# Shaping a nanobody against an ArsR-type protein

The starting design is a nanobody (VHH) of 118 residues that finds no reliable position on its target, a bacterial HTH arsR-type domain-containing protein. However plausible they look, the structures and binding effects described here are computed, not measured.

Target sequence: MNKEMATKVFESLASGIRLDVWRLLVKAGLEGRVAGELASELDIAPNTLSFHLKAMLNTGLLSVEQEGRFLRYRANIPLMLDVIAYLTEECCAGHPEACGVMRAESACSPHVLPAQPCCTKE

Starting nanobody: QVQLVESGGGLVQAGGSLRLSCAASGFTFSDYEMAWFRRAPGKEREFVAAILPSGITTFYTDSVKGRFTISRDHAKNTVSLQMNSLRPEDTAVYYCATFGWETSEEYWGQGTRVTVSA

Folding the sequences together gives this model.
Amino acid sequence: MNKEMATKVFESLASGIRLDVWRLLVKAGLEGRVAGELASELDIAPNTLSFHLKAMLNTGLLSVEQEGRFLRYRANIPLMLDVIAYLTEECCAGHPEACGVMRAESACSPHVLPAQPCCTKE
Amino acid sequence: QVQLVESGGGLVQAGGSLRLSCAASGFTFSDYEMAWFRRAPGKEREFVAAILPSGITTFYTDSVKGRFTISRDHAKNTVSLQMNSLRPEDTAVYYCATFGWETSEEYWGQGTRVTVSA
């Protein structure tokens, strides 16, 4: 992960529709969703959804699998974890134990995300 | 009032090139994604190319990759589509489009016709 890759991820997520797509696919987990399900849940036109899905595929935020005549989309959660790790790299002025304290005080609990997703070392 | 005005369409022989342009007004151009769509005779409108606000992120439908290049000029508030190695199947009305940050916002130009003869 580097600055250029992280910038592309943030640009792709700078859209209410793409944030909604991301959150729906995170909730869907490993099963993902087909494009028709996403369009229905978001109540948006198919051409608009297609544009947003292509933007997210281009940055690697989503993966797609062909299932017969349908395309199934999934969130690339590992990429998002890498972005979080990049943003928190070398945190706390070289005192990584302070990351554990800040996480303990946050809503990012260890049972939701295992150790170090919010303060991940490289 | 958002306005998108396409230009640069015309008749060209296969293997030739055209450059389409879209003049944008009525919104902060640098904040918006810009895209080109096309509608071939008897077909539905399909995505062609897009460019995100930074100008760094671009993407294309598979059939035009390597032949078409989208670009934007923030000083002139324009988005362009350089179309090279044109084929008869590229014949369509080409539309400039943008989409807001909120759901439901879609803005379309009137289109410019491109005809590629064999």

Numbering runs sequentially along each chain, without an antibody scheme. Every mutant is made from, and compared with, the working design, meaning the best nanobody so far.

## 1. A50Y and F59M

What do A50Y and F59M do in CDR2?

Result: The mutant underperforms in silico. A small side chain becomes aromatic and an aromatic one becomes flexible, but the nanobody still has no dependable pose, so contacts cannot explain the decline.

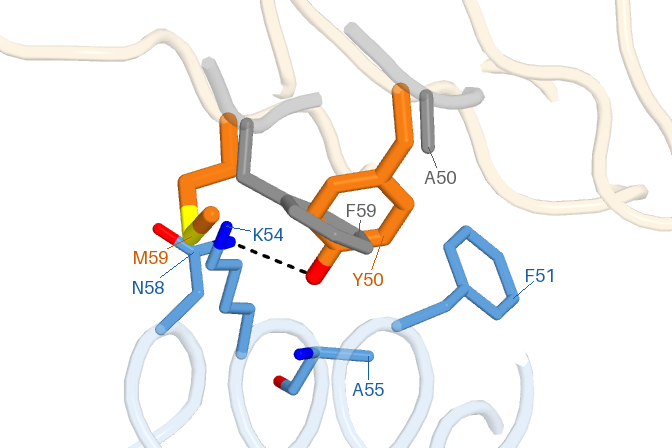
A50Y and F59M with target F51, K54, A55 and N58, showing old side chains in gray, new ones in orange and target residues in blue. Dashes in these pictures mark polar contacts in a single prediction; the text goes by what most predictions agree on, which may be fewer bonds.

## 2. E33D and F99G

How does E33D in CDR1 fare with F99G in CDR3?

Result: The pair is predicted to be deleterious. One replacement shortens an acidic side chain, while the other removes a ring and loosens the backbone. Placement on the target remains uncertain.

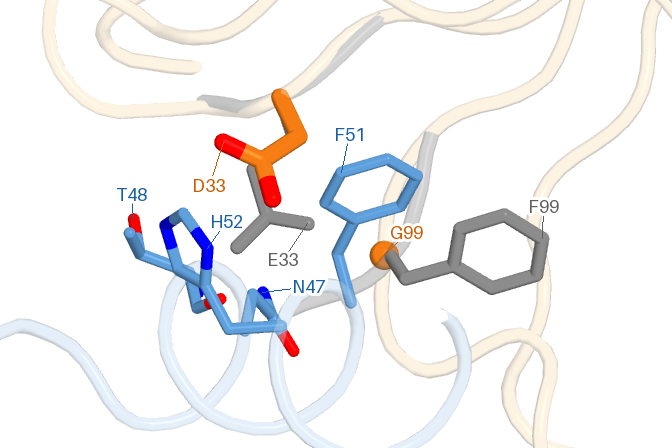
E33D and F99G with target N47, T48, F51 and H52, the old binder superimposed on the new pose.

## 3. A35F

What follows from A35F in CDR1?

Result: This is a poorer predicted binder. A bulky ring takes the place of a methyl group, but without a settled pose there is no telling what it meets on the target.

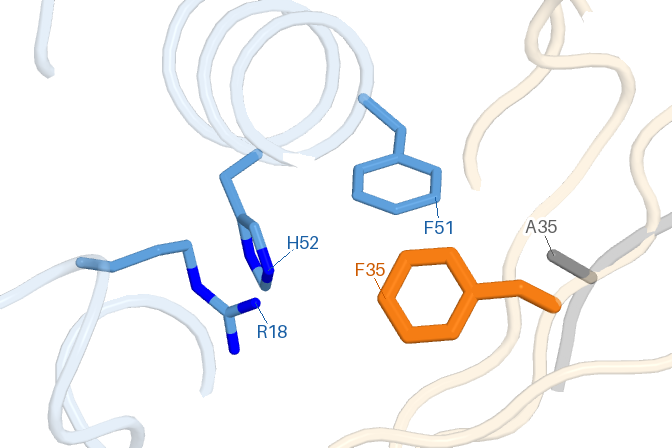
A35F with target R18, F51 and H52.

## 4. E33D

What does E33D do alone?

Result: It outperforms the start in silico by a wide margin and becomes the working design. The nanobody now takes a defined position, with D33 forming a salt bridge to target R18 and resting against target F51, both in helices.

Aspartate keeps glutamate's charge on a shorter stem, which probably places it better beside the arginine. Mutant 2 differs from this one only by F99G, so glycine at 99 more than cancels the benefit.

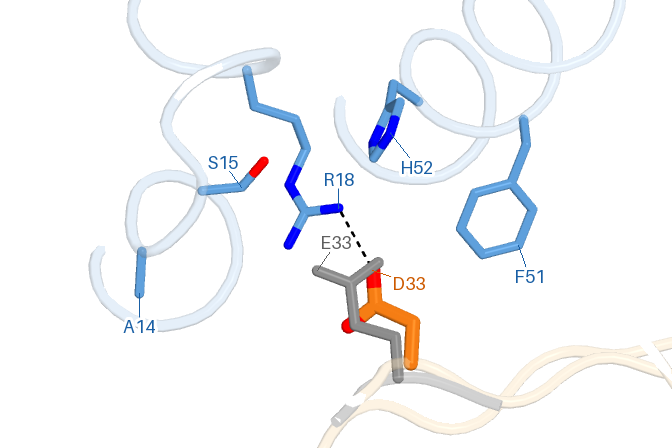
E33D with target A14, S15, R18, F51 and H52.

## 5. F99Y and E102Y

What happens when CDR3 receives F99Y and E102Y?

Result: The mutant is a far poorer predicted binder. Y99 lies against target T48 and F51, as F99 does. E102 grazes target G16 and I17, whereas Y102 finds no lasting contact. Binder W101 gains packing against target A14 but loses its backbone hydrogen bond to target I17, which suggests an unfavorable shift of the loop.

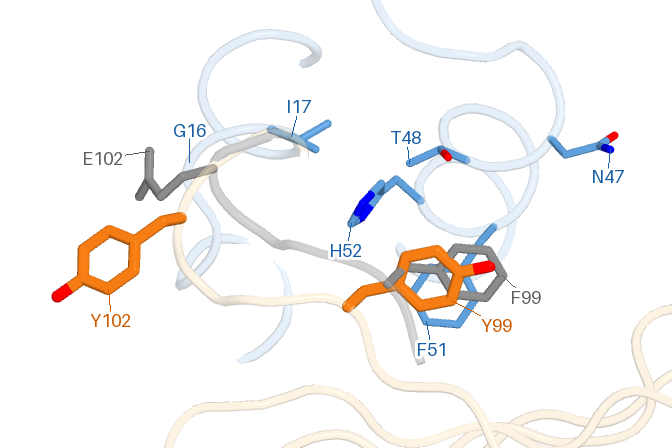
F99Y and E102Y with target G16, I17, T48 and F51.

## 6. E106K

How does the charge reversal E106K in CDR3 fare?

Result: It is predicted to be strongly deleterious. E106 hydrogen-bonds to target T48, while lysine, a donor rather than an acceptor, bonds to target N47. Binder W101 again loses its backbone bond to target I17. New contacts, from binder T57 to target E11 and from W101 to target G16, apparently do not compensate.

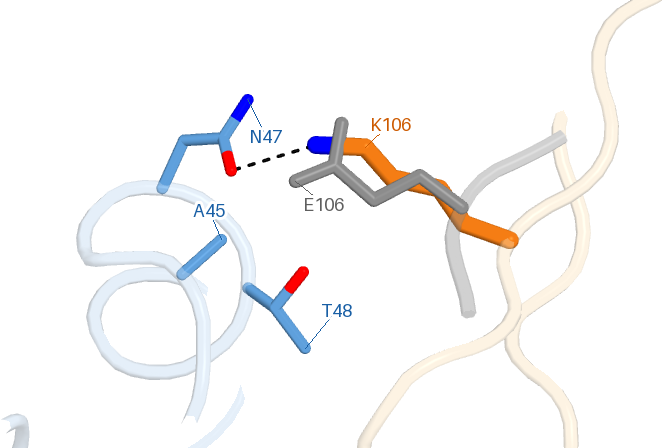
E106K with target A45, N47 and T48.

## 7. L52G and F99Y

What comes of pairing L52G in CDR2 with F99Y?

Result: The mutant underperforms badly in silico and can no longer be placed reliably. In the working design, L52 leans on target E11, and F99 on target T48 and F51. Glycine has no side chain to supply that packing, though the tyrosine may share the blame.

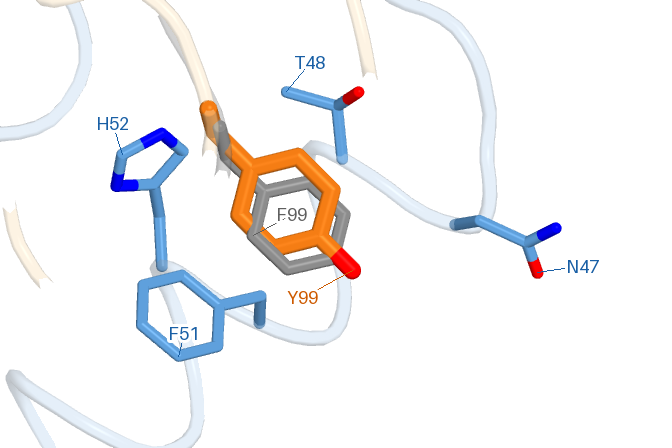
F99Y with target N47, T48, F51 and H52, the mutant superimposed on the earlier design's pose.

## 8. F99I and S104G

What is the effect of F99I with S104G in CDR3?

Result: This is a much poorer predicted binder, with no settled pose. Branched isoleucine replaces the flat ring lying against target T48 and F51, and glycine replaces the serine touching target I44 and A45. Either could unseat the loop.

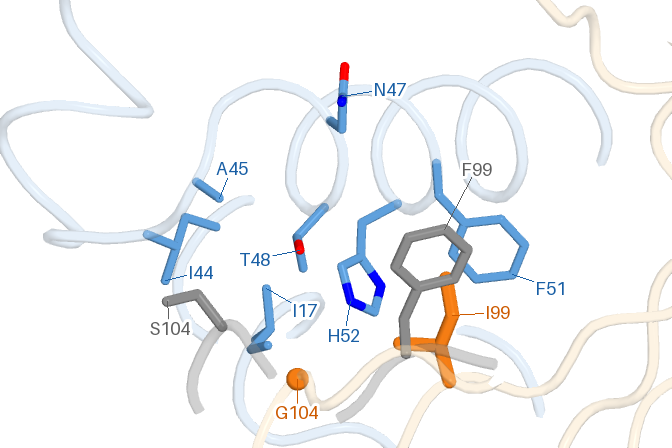
F99I and S104G with target I44, A45, T48 and F51.

## 9. L52V and F59L

How does CDR2 respond to L52V and F59L?

Result: Together they are predicted to be highly deleterious, and the pose becomes uncertain. L52 reaches target E11, while F59 spreads over target F51, K54, A55 and N58 on one helix face. Both replacements are hydrophobic but smaller, suggesting that reach and shape matter here.

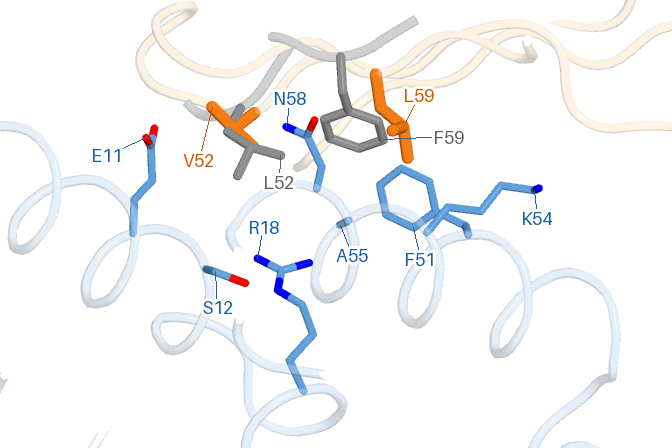
L52V and F59L with target E11, F51, K54, A55 and N58.

## 10. L52F and W101R

What do L52F in CDR2 and W101R in CDR3 do together?

Result: The mutant is a better predicted binder, and both replacements are carried forward. Where leucine meets only target E11, F52 also covers target S12, R18 and A55.

R101 gives up tryptophan's packing on target S15, but keeps the backbone-mediated bonds to target S15, G16 and I17 and adds a hydrogen bond to the backbone of target A14. Binder E102 now bonds to the backbone of target G16. Broader packing and polar contacts around this target loop may both help, and their shares cannot be separated.

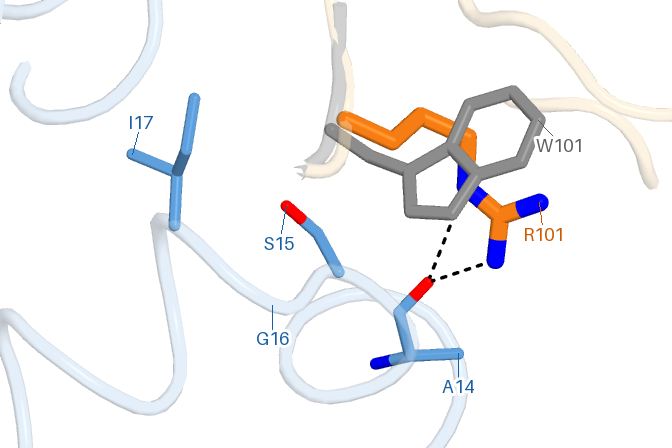
W101R with target A14, S15, G16 and I17.

## 11. P53E and S104G

Where does P53E in CDR2 lead when joined by S104G?

Result: The mutant underperforms in silico. P53 brushes target E11, whereas E53, which shares that residue's charge, makes no consistent contact. S104 touches target I44 and bonds to the backbone of target A45. In the mutant, the G104 backbone bonds to target T48 instead, as does binder E106. Losing proline and gaining glycine may leave both loops too flexible.

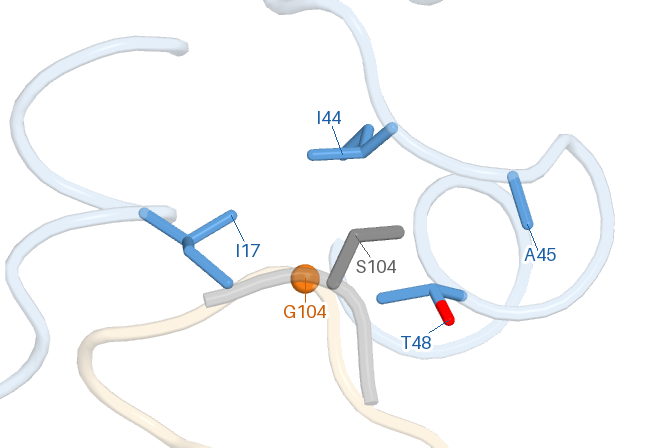
S104G with target I17, I44, A45 and T48.

## 12. D33W and P53N

What happens with D33W and P53N?

Result: The pair is predicted to be severely deleterious, and no dependable pose remains. Bulky, neutral tryptophan cannot make the salt bridge to target R18. That seems a likelier cause than losing proline's light touch on target E11, although neither replacement is tested alone.

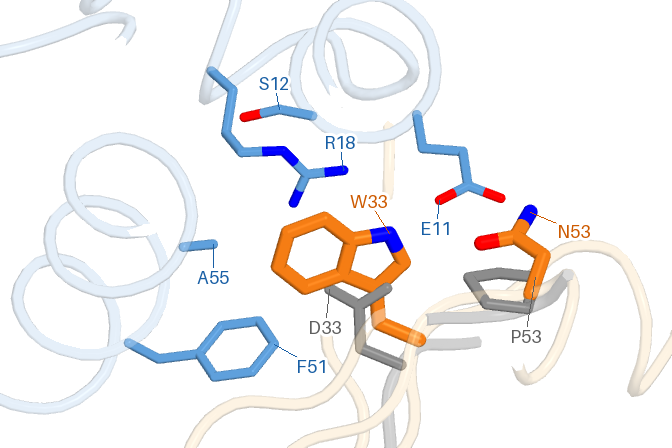
D33W and P53N with target E11, S12, R18, F51 and A55.

## 13. R101W and S104G

How does the reversion R101W fare alongside S104G?

Result: The mutant is a far poorer predicted binder. Of arginine's bonds along target A14 to I17, tryptophan keeps only the backbone link to I17. G104 again trades target I44 and A45 for T48. Bonds from binder G100 to target H52 and from binder E102 to target G16 also vanish, suggesting that much of CDR3 loosens.

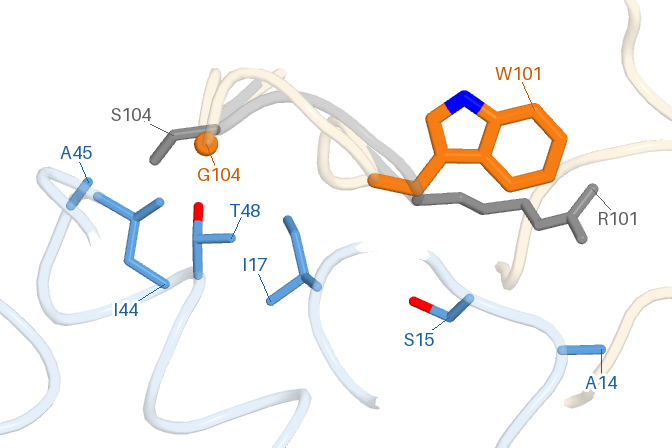
R101W and S104G with target A14, S15, I17, I44, A45 and T48.

## 14. F99Y

What does F99Y do by itself?

Result: It is predicted to be deleterious. The ring stays against target T48 and F51 and also reaches target N47. However, binder G100, R101 and S104 lose hydrogen bonds to target H52, S15 and A45, respectively. Accommodating the hydroxyl probably shifts the surrounding loop.

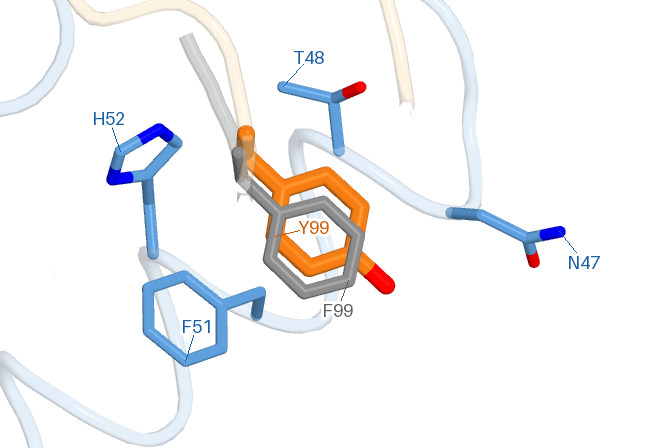
F99Y with target N47, T48, F51 and H52.

## 15. F99L and E102I

What comes of the aliphatic replacements F99L and E102I?

Result: The mutant underperforms sharply in silico. L99 keeps target F51 but exchanges target T48 for H52, and nonpolar I102 merely skims target G16, where glutamate makes a hydrogen bond. Binder F59 leaves target F51, while binder G100 and R101 lose bonds to target H52 and S15. A bond gained between binder E106 and target T48 seems too little to offset this.

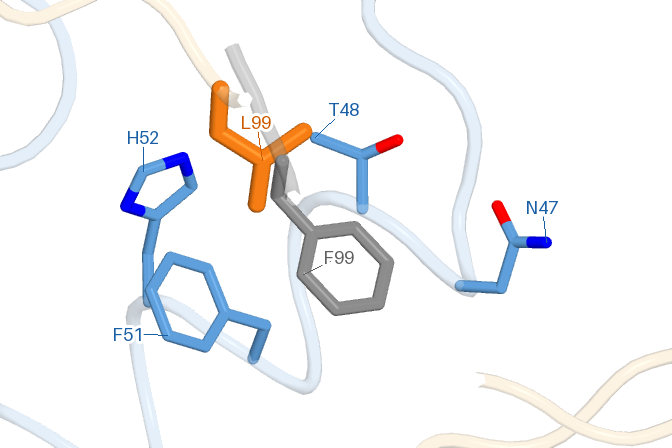
F99L with target N47, T48, F51 and H52.

## 16. F52Y and F99M

How do F52Y and F99M compare with the two phenylalanines?

Result: They make a much poorer predicted binder. Y52 retains the packing of F52 and adds a hydrogen bond to target S12, and binder E106 bonds to target T48. Yet M99 touches only target F51, binder F59 loses that same ring, and binder S104 loses its bond to target A45. These losses may outweigh the new bonds, though burying the Y52 hydroxyl could also be costly.

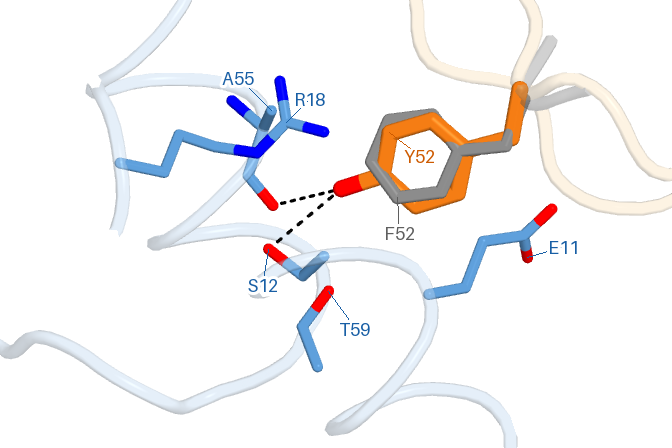
F52Y with target E11, S12, R18, A55 and T59.

## 17. F99Y and E102Y

What do F99Y and E102Y do with F52 and R101 in place?

Result: The pair is predicted to be beneficial and joins the working design. Y99 keeps target T48 and F51, while Y102 gives up the bond to target G16 and only grazes target A14. Binder R101 now lies against target E11 and A14 and bonds to the E11 backbone, releasing its bonds to target S15 and I17. Binder G100 loses its bond to target H52.

Comparison with mutant 14 shows that E102Y helps when Y99 is present, perhaps by letting R101 resettle. The same pair is strongly deleterious in silico in mutant 5, which has L52 and W101, so its value depends on context.

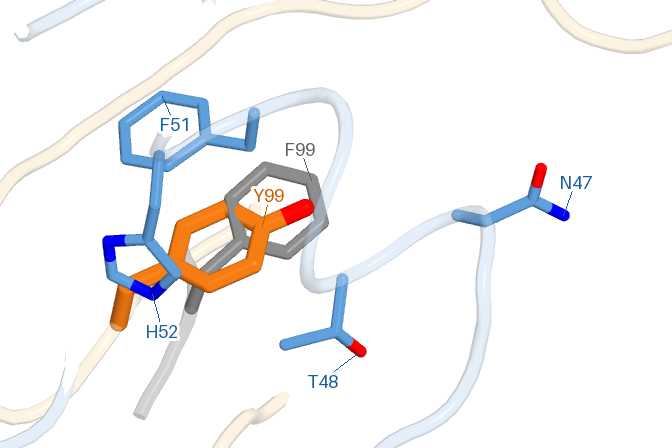
F99Y with target N47, T48, F51 and H52.

## 18. A35W

What is the effect of A35W in CDR1?

Result: The mutant underperforms heavily in silico and loses its defined pose. A35 already sits against target F51, so an indole ring probably has no room. The decline with A35F is consistent with that reading.

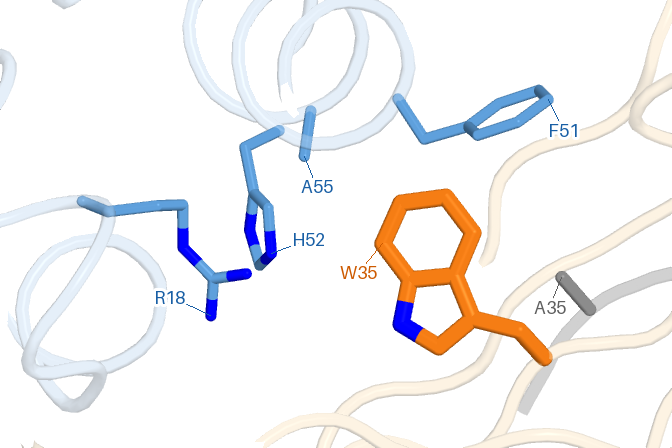
A35W with target R18, F51, H52 and A55.

## The final design

Mutant 17, carrying E33D, L52F, F99Y, W101R and E102Y, is the best overall. It is a far better predicted binder than the start, and its interface is modelled with confidence.

Final nanobody: QVQLVESGGGLVQAGGSLRLSCAASGFTFSDYDMAWFRRAPGKEREFVAAIFPSGITTFYTDSVKGRFTISRDHAKNTVSLQMNSLRPEDTAVYYCATYGRYTSEEYWGQGTRVTVSA

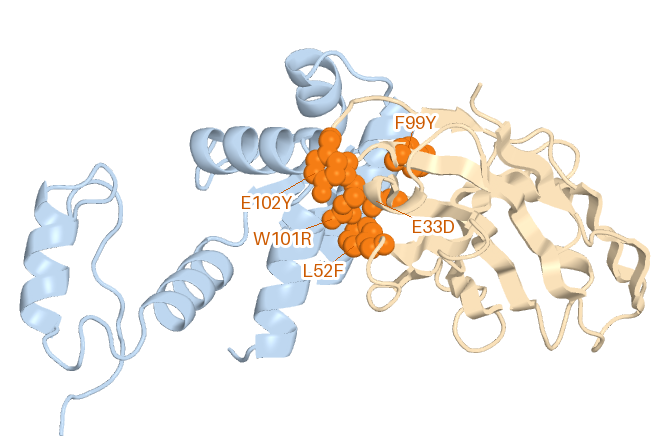
The whole final complex, with the target in pale blue, the binder in pale orange and side chains that differ from the start as orange spheres.

## What this target wants from a binder

The predictions favor surrounding target F51, here with binder D33, A35, A50, F59, Y99 and framework F47. Position 33 does best with a short acid that pairs with target R18, and position 35 with a small side chain. Aromatic rings suit position 52, against target E11, S12, R18 and A55, position 59, along the helix from target F51 to N58, and position 99, against target T48 and F51.

Around this core, the models favor polar partners: binder S54 and T57 for target E11, binder R101 for the backbone of target E11, A14 and G16, and binder E106 for target T48. Tyrosine at 99 comes out ahead only in company with F52, R101 and Y102.

The predictions argue against bulk at 35, glycine at 99 and lysine at 106. Paired replacements also warn, less decisively, against tryptophan at 33, smaller residues at 52 and 59, nonaromatic side chains at 99 and glycine at 104. A new hydrogen bond is best judged against the packing and backbone contacts lost elsewhere.